Designing a minibinder for a Leisingera NIPSNAP family protein

The target, a NIPSNAP family protein from Leisingera or a domain of it: MLYDLRTYRCRPGTMRRQLDFYAEQGFDAQRRHLGEPLFYGSVETGDVNSYVHLWQYRDAADRQTRRAALYKDPDWLEYRTRGAAFGYQTEQHNTLLRPAAFWTPPHQD

The starting binder, 83 residues long: GEFEQFVDTAKEVADAARDYQDSLAKKGAKSAETLIKWDIHNDSASSFRAMARDSEAYPEFRASARRRSARIDAITPPPPEFQ

Computed backbone of the complex, before any changes:
């Protein structure tokens, strides 16, 4: 199993607008290719102008295949193009993670 | 198998890096095209690095993966600034 923890920072006051925009125009396209995220939410304490989402893949080849397909989806490309024009997001970062040997992910089968 | 996927992904990283650098030079860091191509490059580069770790049992891959990763790091600018 391979996990992708993604963190996006927004300009103060724009995070609700960004998440509403994603819900309306990006989530269905991303979900079609990547499946359901394990988590998607905003930071409540700490770096509070951020939101995070966590995706699960079988391995790195699976991640490459599914994300490549996502970036060929015209709905997703339109979402990203409009998002760039709105400019709510100021930074993005992702970290690939592997589960510890003792840890069993939430029931997935 | 895994060796063929590793080689295929390395080619994808090189192609995506070229596409990103071309867009950056022609359209600037803040254009939608440049931001999208950065995501595509970053996706393939991070998948390649994960495959290189999975392929540690192949010593011939380890040296190649290190060289390719270093080349990608050297030509990959910081993440683009969003507006």
């Amino acid at each position: 199993m391979l996990y992708d923890l993604r963190t996006y920072r927004c300009r103060p006051g724009t995070m609700r607008r960004q998440l509403d925009f994603y819900a309306e125009q990006g989530f269905d396209a991303q979900r079609r290719h990547l499946g359901e995220p394990l988590f998607y939410g905003s930071v409540e304490t700490g770096d509070v102008n951020s939101y995070v989402h966590l995706w699960q893949y079988r391995d790195a080849a699976d991640r490459q295949t599914r994300r490549a397909a996502l970036y060929k989806d015209p709905d997703w490309l339109e979402y990203r193009t409009r998002g760039a024009a709105f400019g709510y997001q100021t930074e993005q970062h992702n970290t690939l993670l592997r589960p510890a040997a003792f840890w069993t992910p939430p029931h997935q089968d | 198998g895994e060796f063929e996927q590793f080689v295929d992904t390395a080619k994808e990283v090189a192609d995506a890096a070229r596409d990103y650098q071309d867009s950056l030079a022609k359209k600037g860091a803040k254009s939608a095209e440049t931001l999208i191509k950065w995501d595509i490059h970053n996706d393939s580069a991070s998948s390649f690095r994960a495959m290189a770790r999975d392929s540690e049992a192949y010593p011939e891959f380890r040296a190649s993966a290190r060289r390719r990763s270093a080349r990608i790091d050297a030509i990959t600018p910081p993440p683009p600034e969003f507006q």

The binder's second helix lies across a target surface that includes helical residues from Ala60 to Ala84, strand residues such as Gln92, Asn94 and Leu96, and Arg98 in a loop. All structures and binding effects here are computed predictions, not measurements.

Each round mutates the parent, the best binder so far. Mutated residues are always the binder's, and the partners they contact are the target's.

Q: Ser46 hydrogen-bonds to Arg63 and rests against Leu96. True or false: with glutamine in place of Ser46, predicted binding stays about equal?

A: False; it improves, and this variant becomes the parent. Gln46 keeps both contacts and adds a hydrogen bond to Asn94, probably because its longer side chain can bridge the two polar partners.

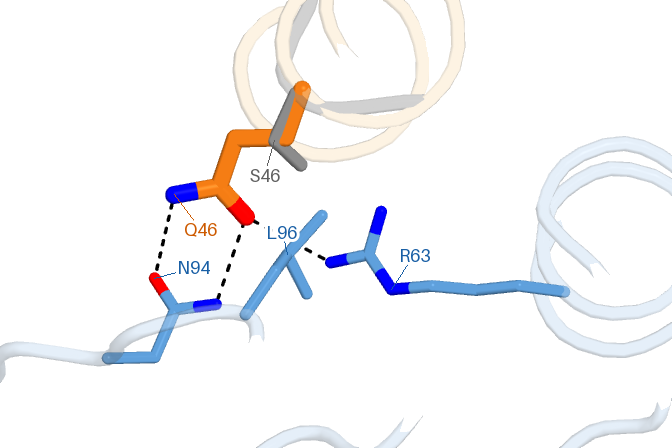
Glutamine in place of Ser46 near target Arg63, Asn94 and Leu96, with the old side chain gray, the new orange and the target blue. Throughout, dashed lines are the polar contacts of just the one model drawn; the description keeps to bonds found in a majority of the models.

Q: Ala32 touches Thr81, and Ser47 hydrogen-bonds to Arg63 and Gln64. Are glutamate in place of Ala32 and arginine in place of Ser47 likely to hurt?

A: Yes, predicted binding falls sharply, and no reliable complex emerges. Arginine might crowd or repel Arg63, but either mutation could be responsible.

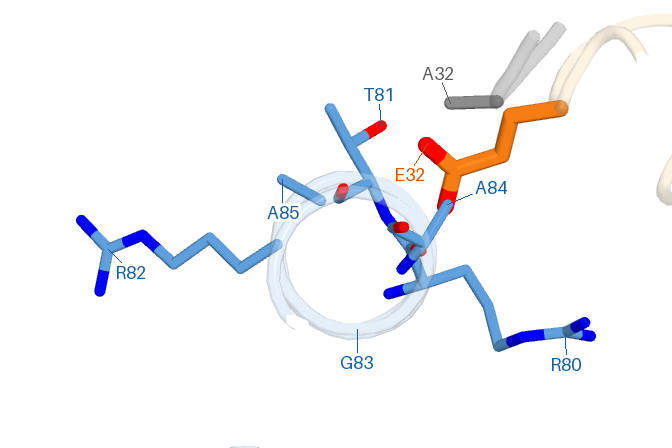
Glutamate in place of Ala32, overlaid on the parent's pose near target Thr81 and Ala84.

Q: Ile40 sits against Tyr71. Would phenylalanine in place of Ile40 give a better binder?

A: No, a far worse one is predicted. Phe40 reaches Ala68 as well as Tyr71, but binder Ile36 leaves Leu77, binder Glu12 loses its bond to Gln64, and binder Asp43 nears the like-charged Asp4. The ring probably shifts the helix, disturbing more than it gains.

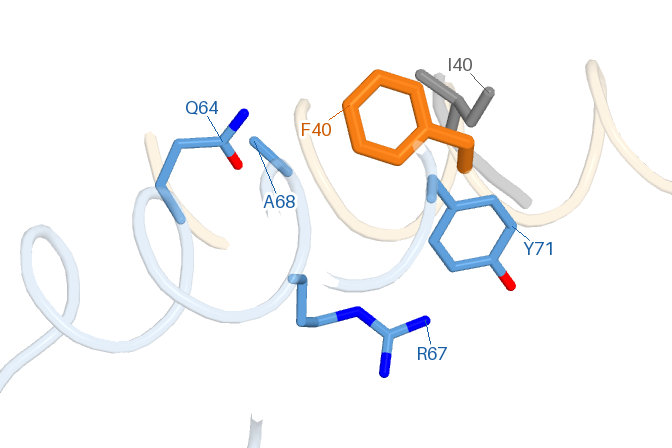
Phenylalanine in place of Ile40 near target Ala68 and Tyr71.

Q: Ile40 contacts Tyr71, while Gln46 bonds to Arg63 and Asn94. Lysine in place of Ile40 with histidine in place of Gln46: keep, cut or indifferent?

A: Cut; modelled binding worsens. Lys40 still meets Tyr71, and His46 holds Asn94 and Leu96 but loses Arg63. The broken bridge or the new charge on a nonpolar contact could explain it.

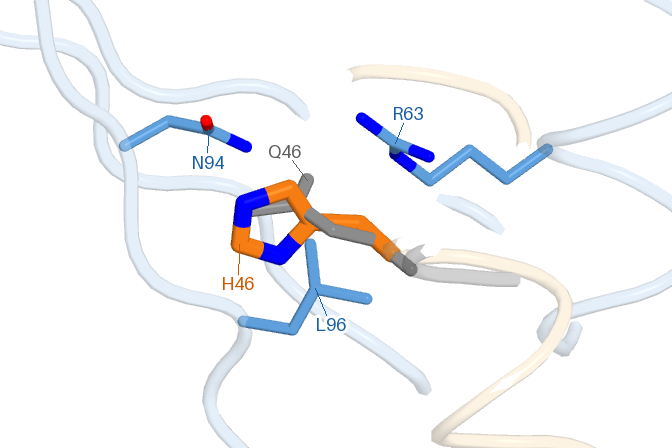
Histidine in place of Gln46 near target Arg63, Asn94 and Leu96.

Q: Ile36 nestles among Tyr71, Leu77 and Arg80, with Ile40 also on Tyr71. Is phenylalanine in place of Ile36 plus arginine in place of Ile40 better, worse or the same?

A: Far worse in the prediction, with no dependable binding arrangement. This patch may not accommodate larger side chains, though the two effects cannot be separated.

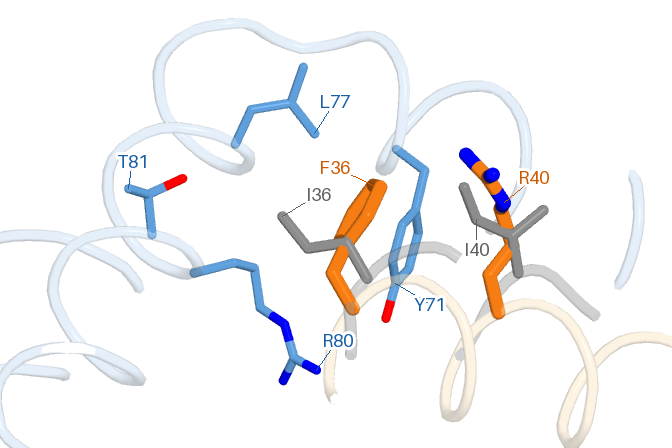
Phenylalanine in place of Ile36 and arginine in place of Ile40 near target Tyr71, Leu77 and Arg80.

Q: Asp39 hydrogen-bonds to Tyr71 and Gln92 and forms a salt bridge with Arg80; Phe82 lies along Thr90, Glu91 and Gln92. True or false: histidine in place of Asp39 with tyrosine in place of Phe82 binds about as well as the parent?

A: True, as modelled, and the parent stays. His39 retains only Gln92, while Tyr82 adds a hydrogen bond to that residue's backbone. The gain may offset the losses.

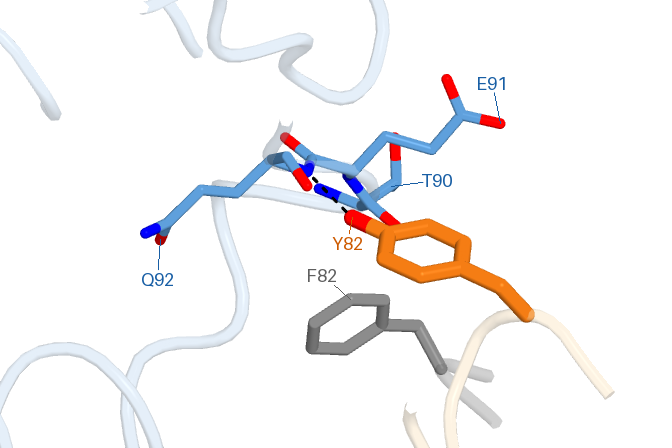
Tyrosine in place of Phe82 near target Thr90, Glu91 and Gln92, with the parent overlaid on the new pose.

Q: Met51 covers Ala60 and Ala61, and Asp54 pairs with Arg98. Are valine in place of Met51 and tryptophan in place of Asp54 likely to hurt?

A: Yes, predicted binding weakens. Neither new residue holds a lasting contact. Valine is probably too short to reach the alanines, and tryptophan cannot make a salt bridge.

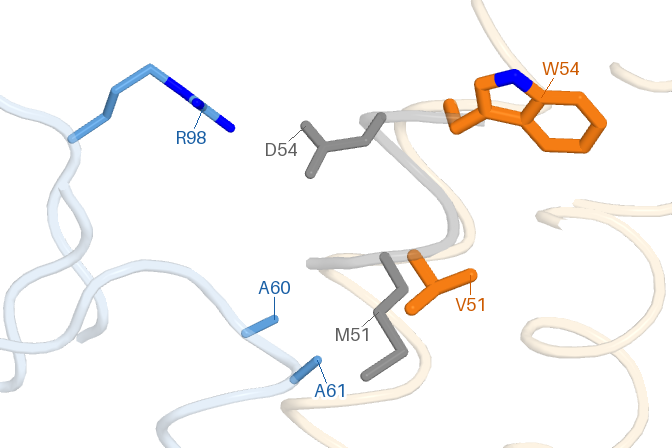
Valine in place of Met51 and tryptophan in place of Asp54 near target Ala60, Ala61 and Arg98.

Q: Ala32 meets Thr81, and Asp39 links Tyr71, Arg80 and Gln92. Would methionine in place of Ala32 with glutamate in place of Asp39 give a better binder?

A: No, a worse one is expected. Met32 adds Ala84 and Glu39 keeps all three polar links, but Glu39 no longer packs against Tyr71 and binder Ile36 loses Leu77. The longer side chains may nudge the helix out of position.

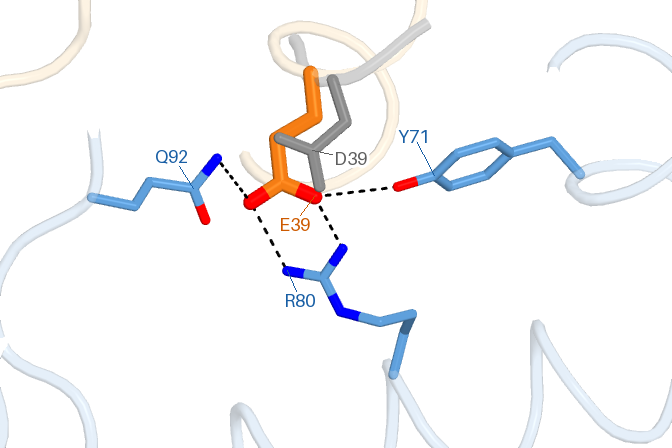
Glutamate in place of Asp39 near target Tyr71, Arg80 and Gln92.

Q: Ala32 rests on Thr81, while Gln83 only grazes Arg11 and Thr90. What is the call on isoleucine in place of Ala32 with glutamate in place of Gln83?

A: Cut; computed binding drops steeply, leaving no trustworthy pose. Isoleucine may be too bulky here, but the added charge at the binder's tail could also matter.

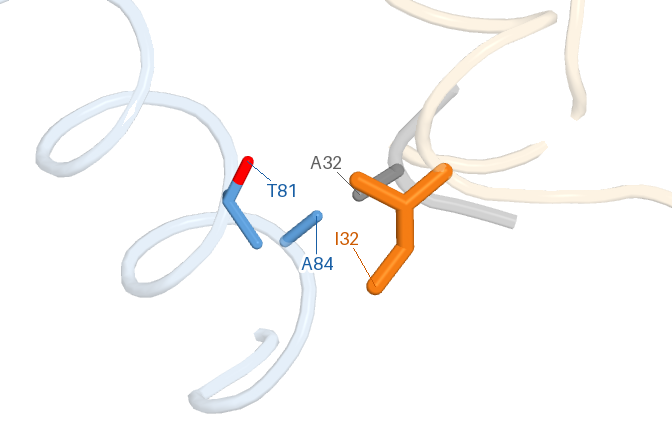
Isoleucine in place of Ala32 near target Thr81 and Ala84.

Q: Ile36 contacts Tyr71, Leu77 and Arg80, and Asp54 pairs with Arg98. Is alanine in place of Ile36 plus proline in place of Asp54 better, worse or the same?

A: Worse, by prediction. Both positions lose their partners, and binder Asp39 lets go of Tyr71. Alanine likely leaves a gap, while proline removes the charge and may distort the helix.

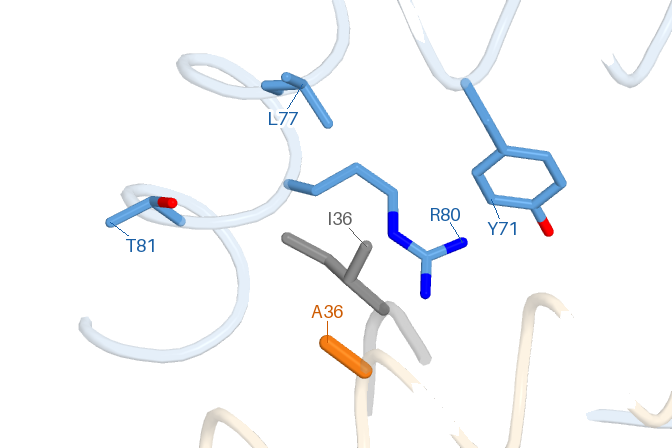
Alanine in place of Ile36 near target Tyr71, Leu77, Arg80 and Thr81.

Q: Glu12, in the first helix, hydrogen-bonds to Gln64; Glu33 has no regular partner. True or false: alanine in place of Glu12 with aspartate in place of Glu33 leaves binding about equal?

A: False; predicted binding improves, and both mutations enter the parent. Ala12 only brushes Gln64 and Asp33 stays free. Binder Thr9 now packs against Gln64, while binder Ser47 loses its bond there. These contacts do not clearly explain the gain.

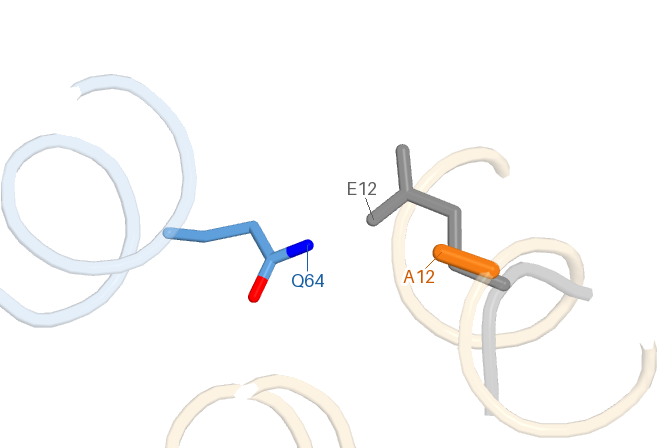
Alanine in place of Glu12 near target Gln64.

Q: Ala12 and Ser44 both skim Gln64. Are tyrosine in place of Ala12 and leucine in place of Ser44 likely to hurt?

A: Yes, modelled binding declines. Tyr12 still makes little contact, and Leu44 settles against Gln64 as binder Thr9 loses it. The added bulk may hold the first helix away.

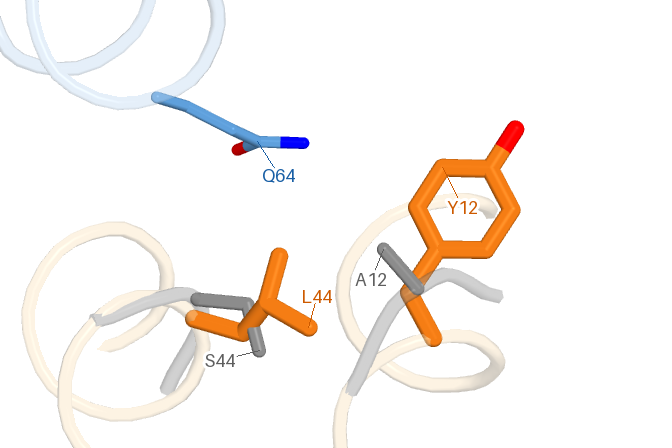
Leucine in place of Ser44 and tyrosine in place of Ala12 near target Gln64.

Q: Asp43 forms salt bridges with Arg63 and Arg67, while Arg53 sits near the like-charged Arg98. Would leucine in place of Asp43 with glutamine in place of Arg53 give a better binder?

A: No, the prediction is far worse, without a credible complex. Leaving two arginines without their acidic partner is the likelier cause, although neither mutation is tested alone.

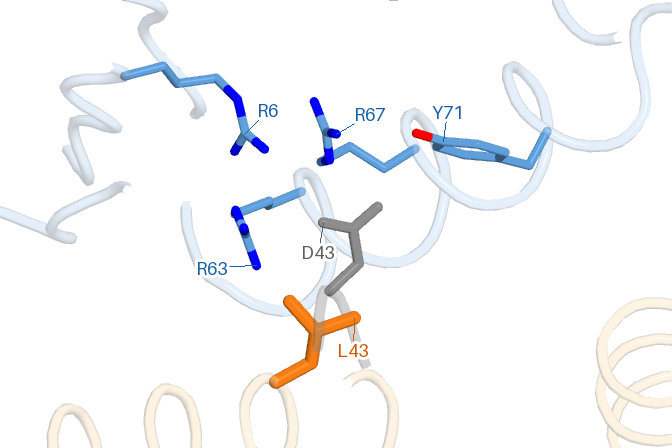
Leucine in place of Asp43, overlaid on the parent's pose near target Arg63 and Arg67.

Q: Ala50 makes a backbone hydrogen bond with Arg98, and Tyr58, in a loop, has no steady partner. Keep, cut or indifferent on valine in place of Ala50 with isoleucine in place of Tyr58?

A: Keep; predicted binding improves, and the parent takes both. Val50 trades Arg98 for packing against Ala60, and binder Ser47 bonds to Ala60's backbone. Ile58 stays free, binder Asn42 loses Asn94, and binder Gln46 leaves Leu96. A snugger fit around Ala60 plausibly outweighs those losses, though Ile58 could help indirectly.

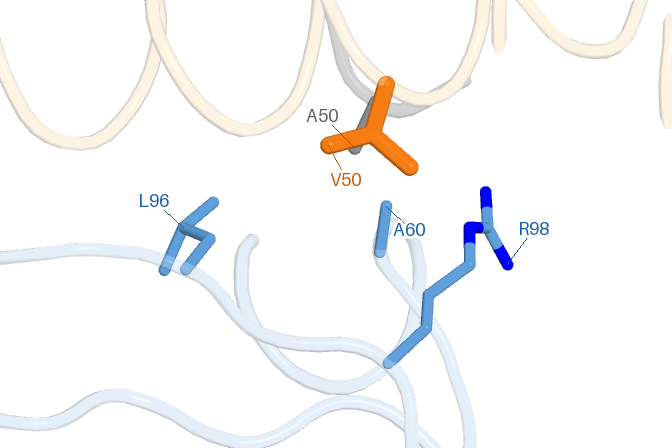
Valine in place of Ala50 near target Ala60, Leu96 and Arg98.

Q: Asp39 and Asp54 form salt bridges with Arg80 and Arg98, respectively. Is proline in place of each better, worse or the same?

A: Far worse as computed, with no convincing pose. Both charges disappear, and proline, lacking a backbone amide hydrogen, probably disrupts the main binding helix.

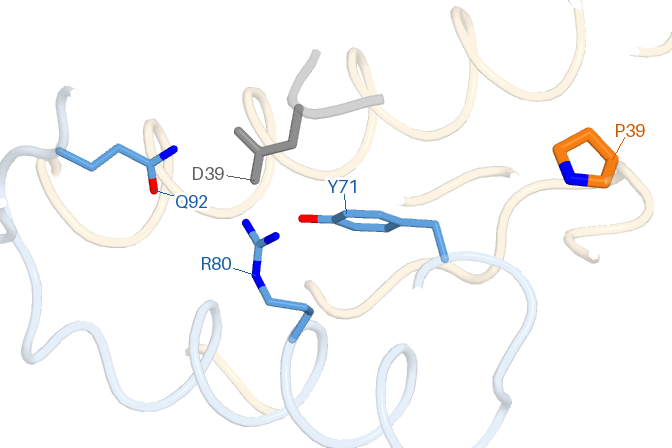
Proline in place of Asp39, overlaid on the parent's pose near target Tyr71, Arg80 and Gln92.

Q: Thr76, in a loop, makes no consistent target contact. True or false: serine in place of Thr76 binds about equally?

A: True in the prediction, so the parent stands. Ser76 has no partner either, and a methyl group away from the interface probably matters little.

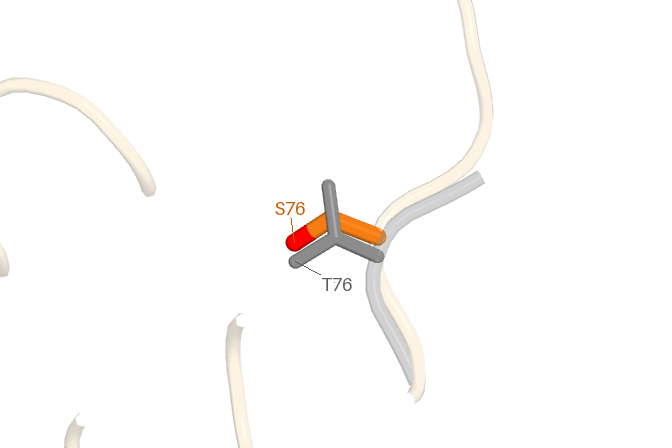
Serine in place of Thr76, with no target residue close enough to draw.

Q: Ala32 touches Thr81, and Asp39 engages Tyr71, Arg80 and Gln92. Are leucine in place of Ala32 and lysine in place of Asp39 likely to hurt?

A: Yes, predicted binding falls heavily. Leu32 gains Ala84, but Lys39 keeps only Gln92 and approaches the positive Arg6, while binder Ile36 loses Arg80. Reversing the charge among arginines is the probable cause, though leucine may contribute.

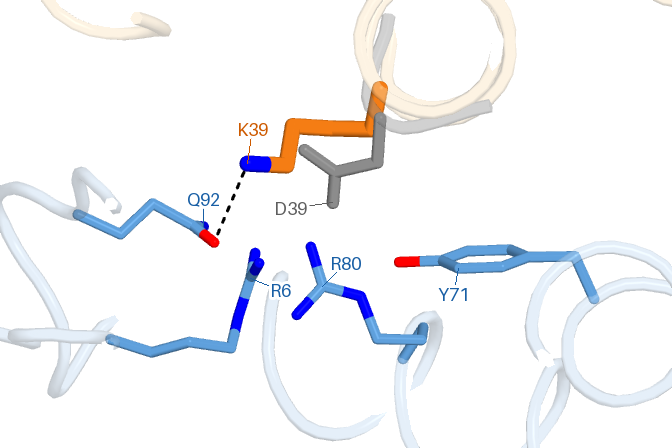
Lysine in place of Asp39 near target Arg6, Tyr71, Arg80 and Gln92.

The best design carries Ala12, Asp33, Gln46, Val50 and Ile58. It is predicted to bind far better than the start, with a confidently modelled interface.

Its sequence: GEFEQFVDTAKAVADAARDYQDSLAKKGAKSADTLIKWDIHNDSAQSFRVMARDSEAIPEFRASARRRSARIDAITPPPPEFQ

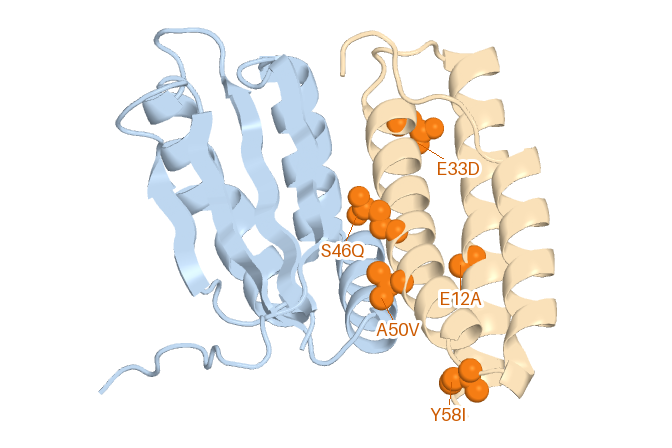
The final complex, with the target pale blue, the binder pale orange and the mutated side chains as orange spheres.

For this target, the predictions favor an intact binder helix that presents aspartates to arginines: Asp39 to Arg80, Asp43 to Arg63 and Arg67, and Asp54 to Arg98. Position 39 has some latitude, since histidine there breaks even alongside Tyr82. At binder position 46, they favor glutamine, which bridges Arg63 and Asn94.

The favored nonpolar side chains are moderate in size: binder Ile36 and Ile40 around Tyr71, Val50 against Ala60, and Met51 over Ala60 and Ala61. Small residues appear to suit binder positions 12, 32, 44 and 47, though that evidence comes from paired mutations. The predictions argue against phenylalanine at 40 and, less directly, against prolines in the binding helix, positive charges facing the target's arginines, and bulk that gains one contact while unsettling its neighbours.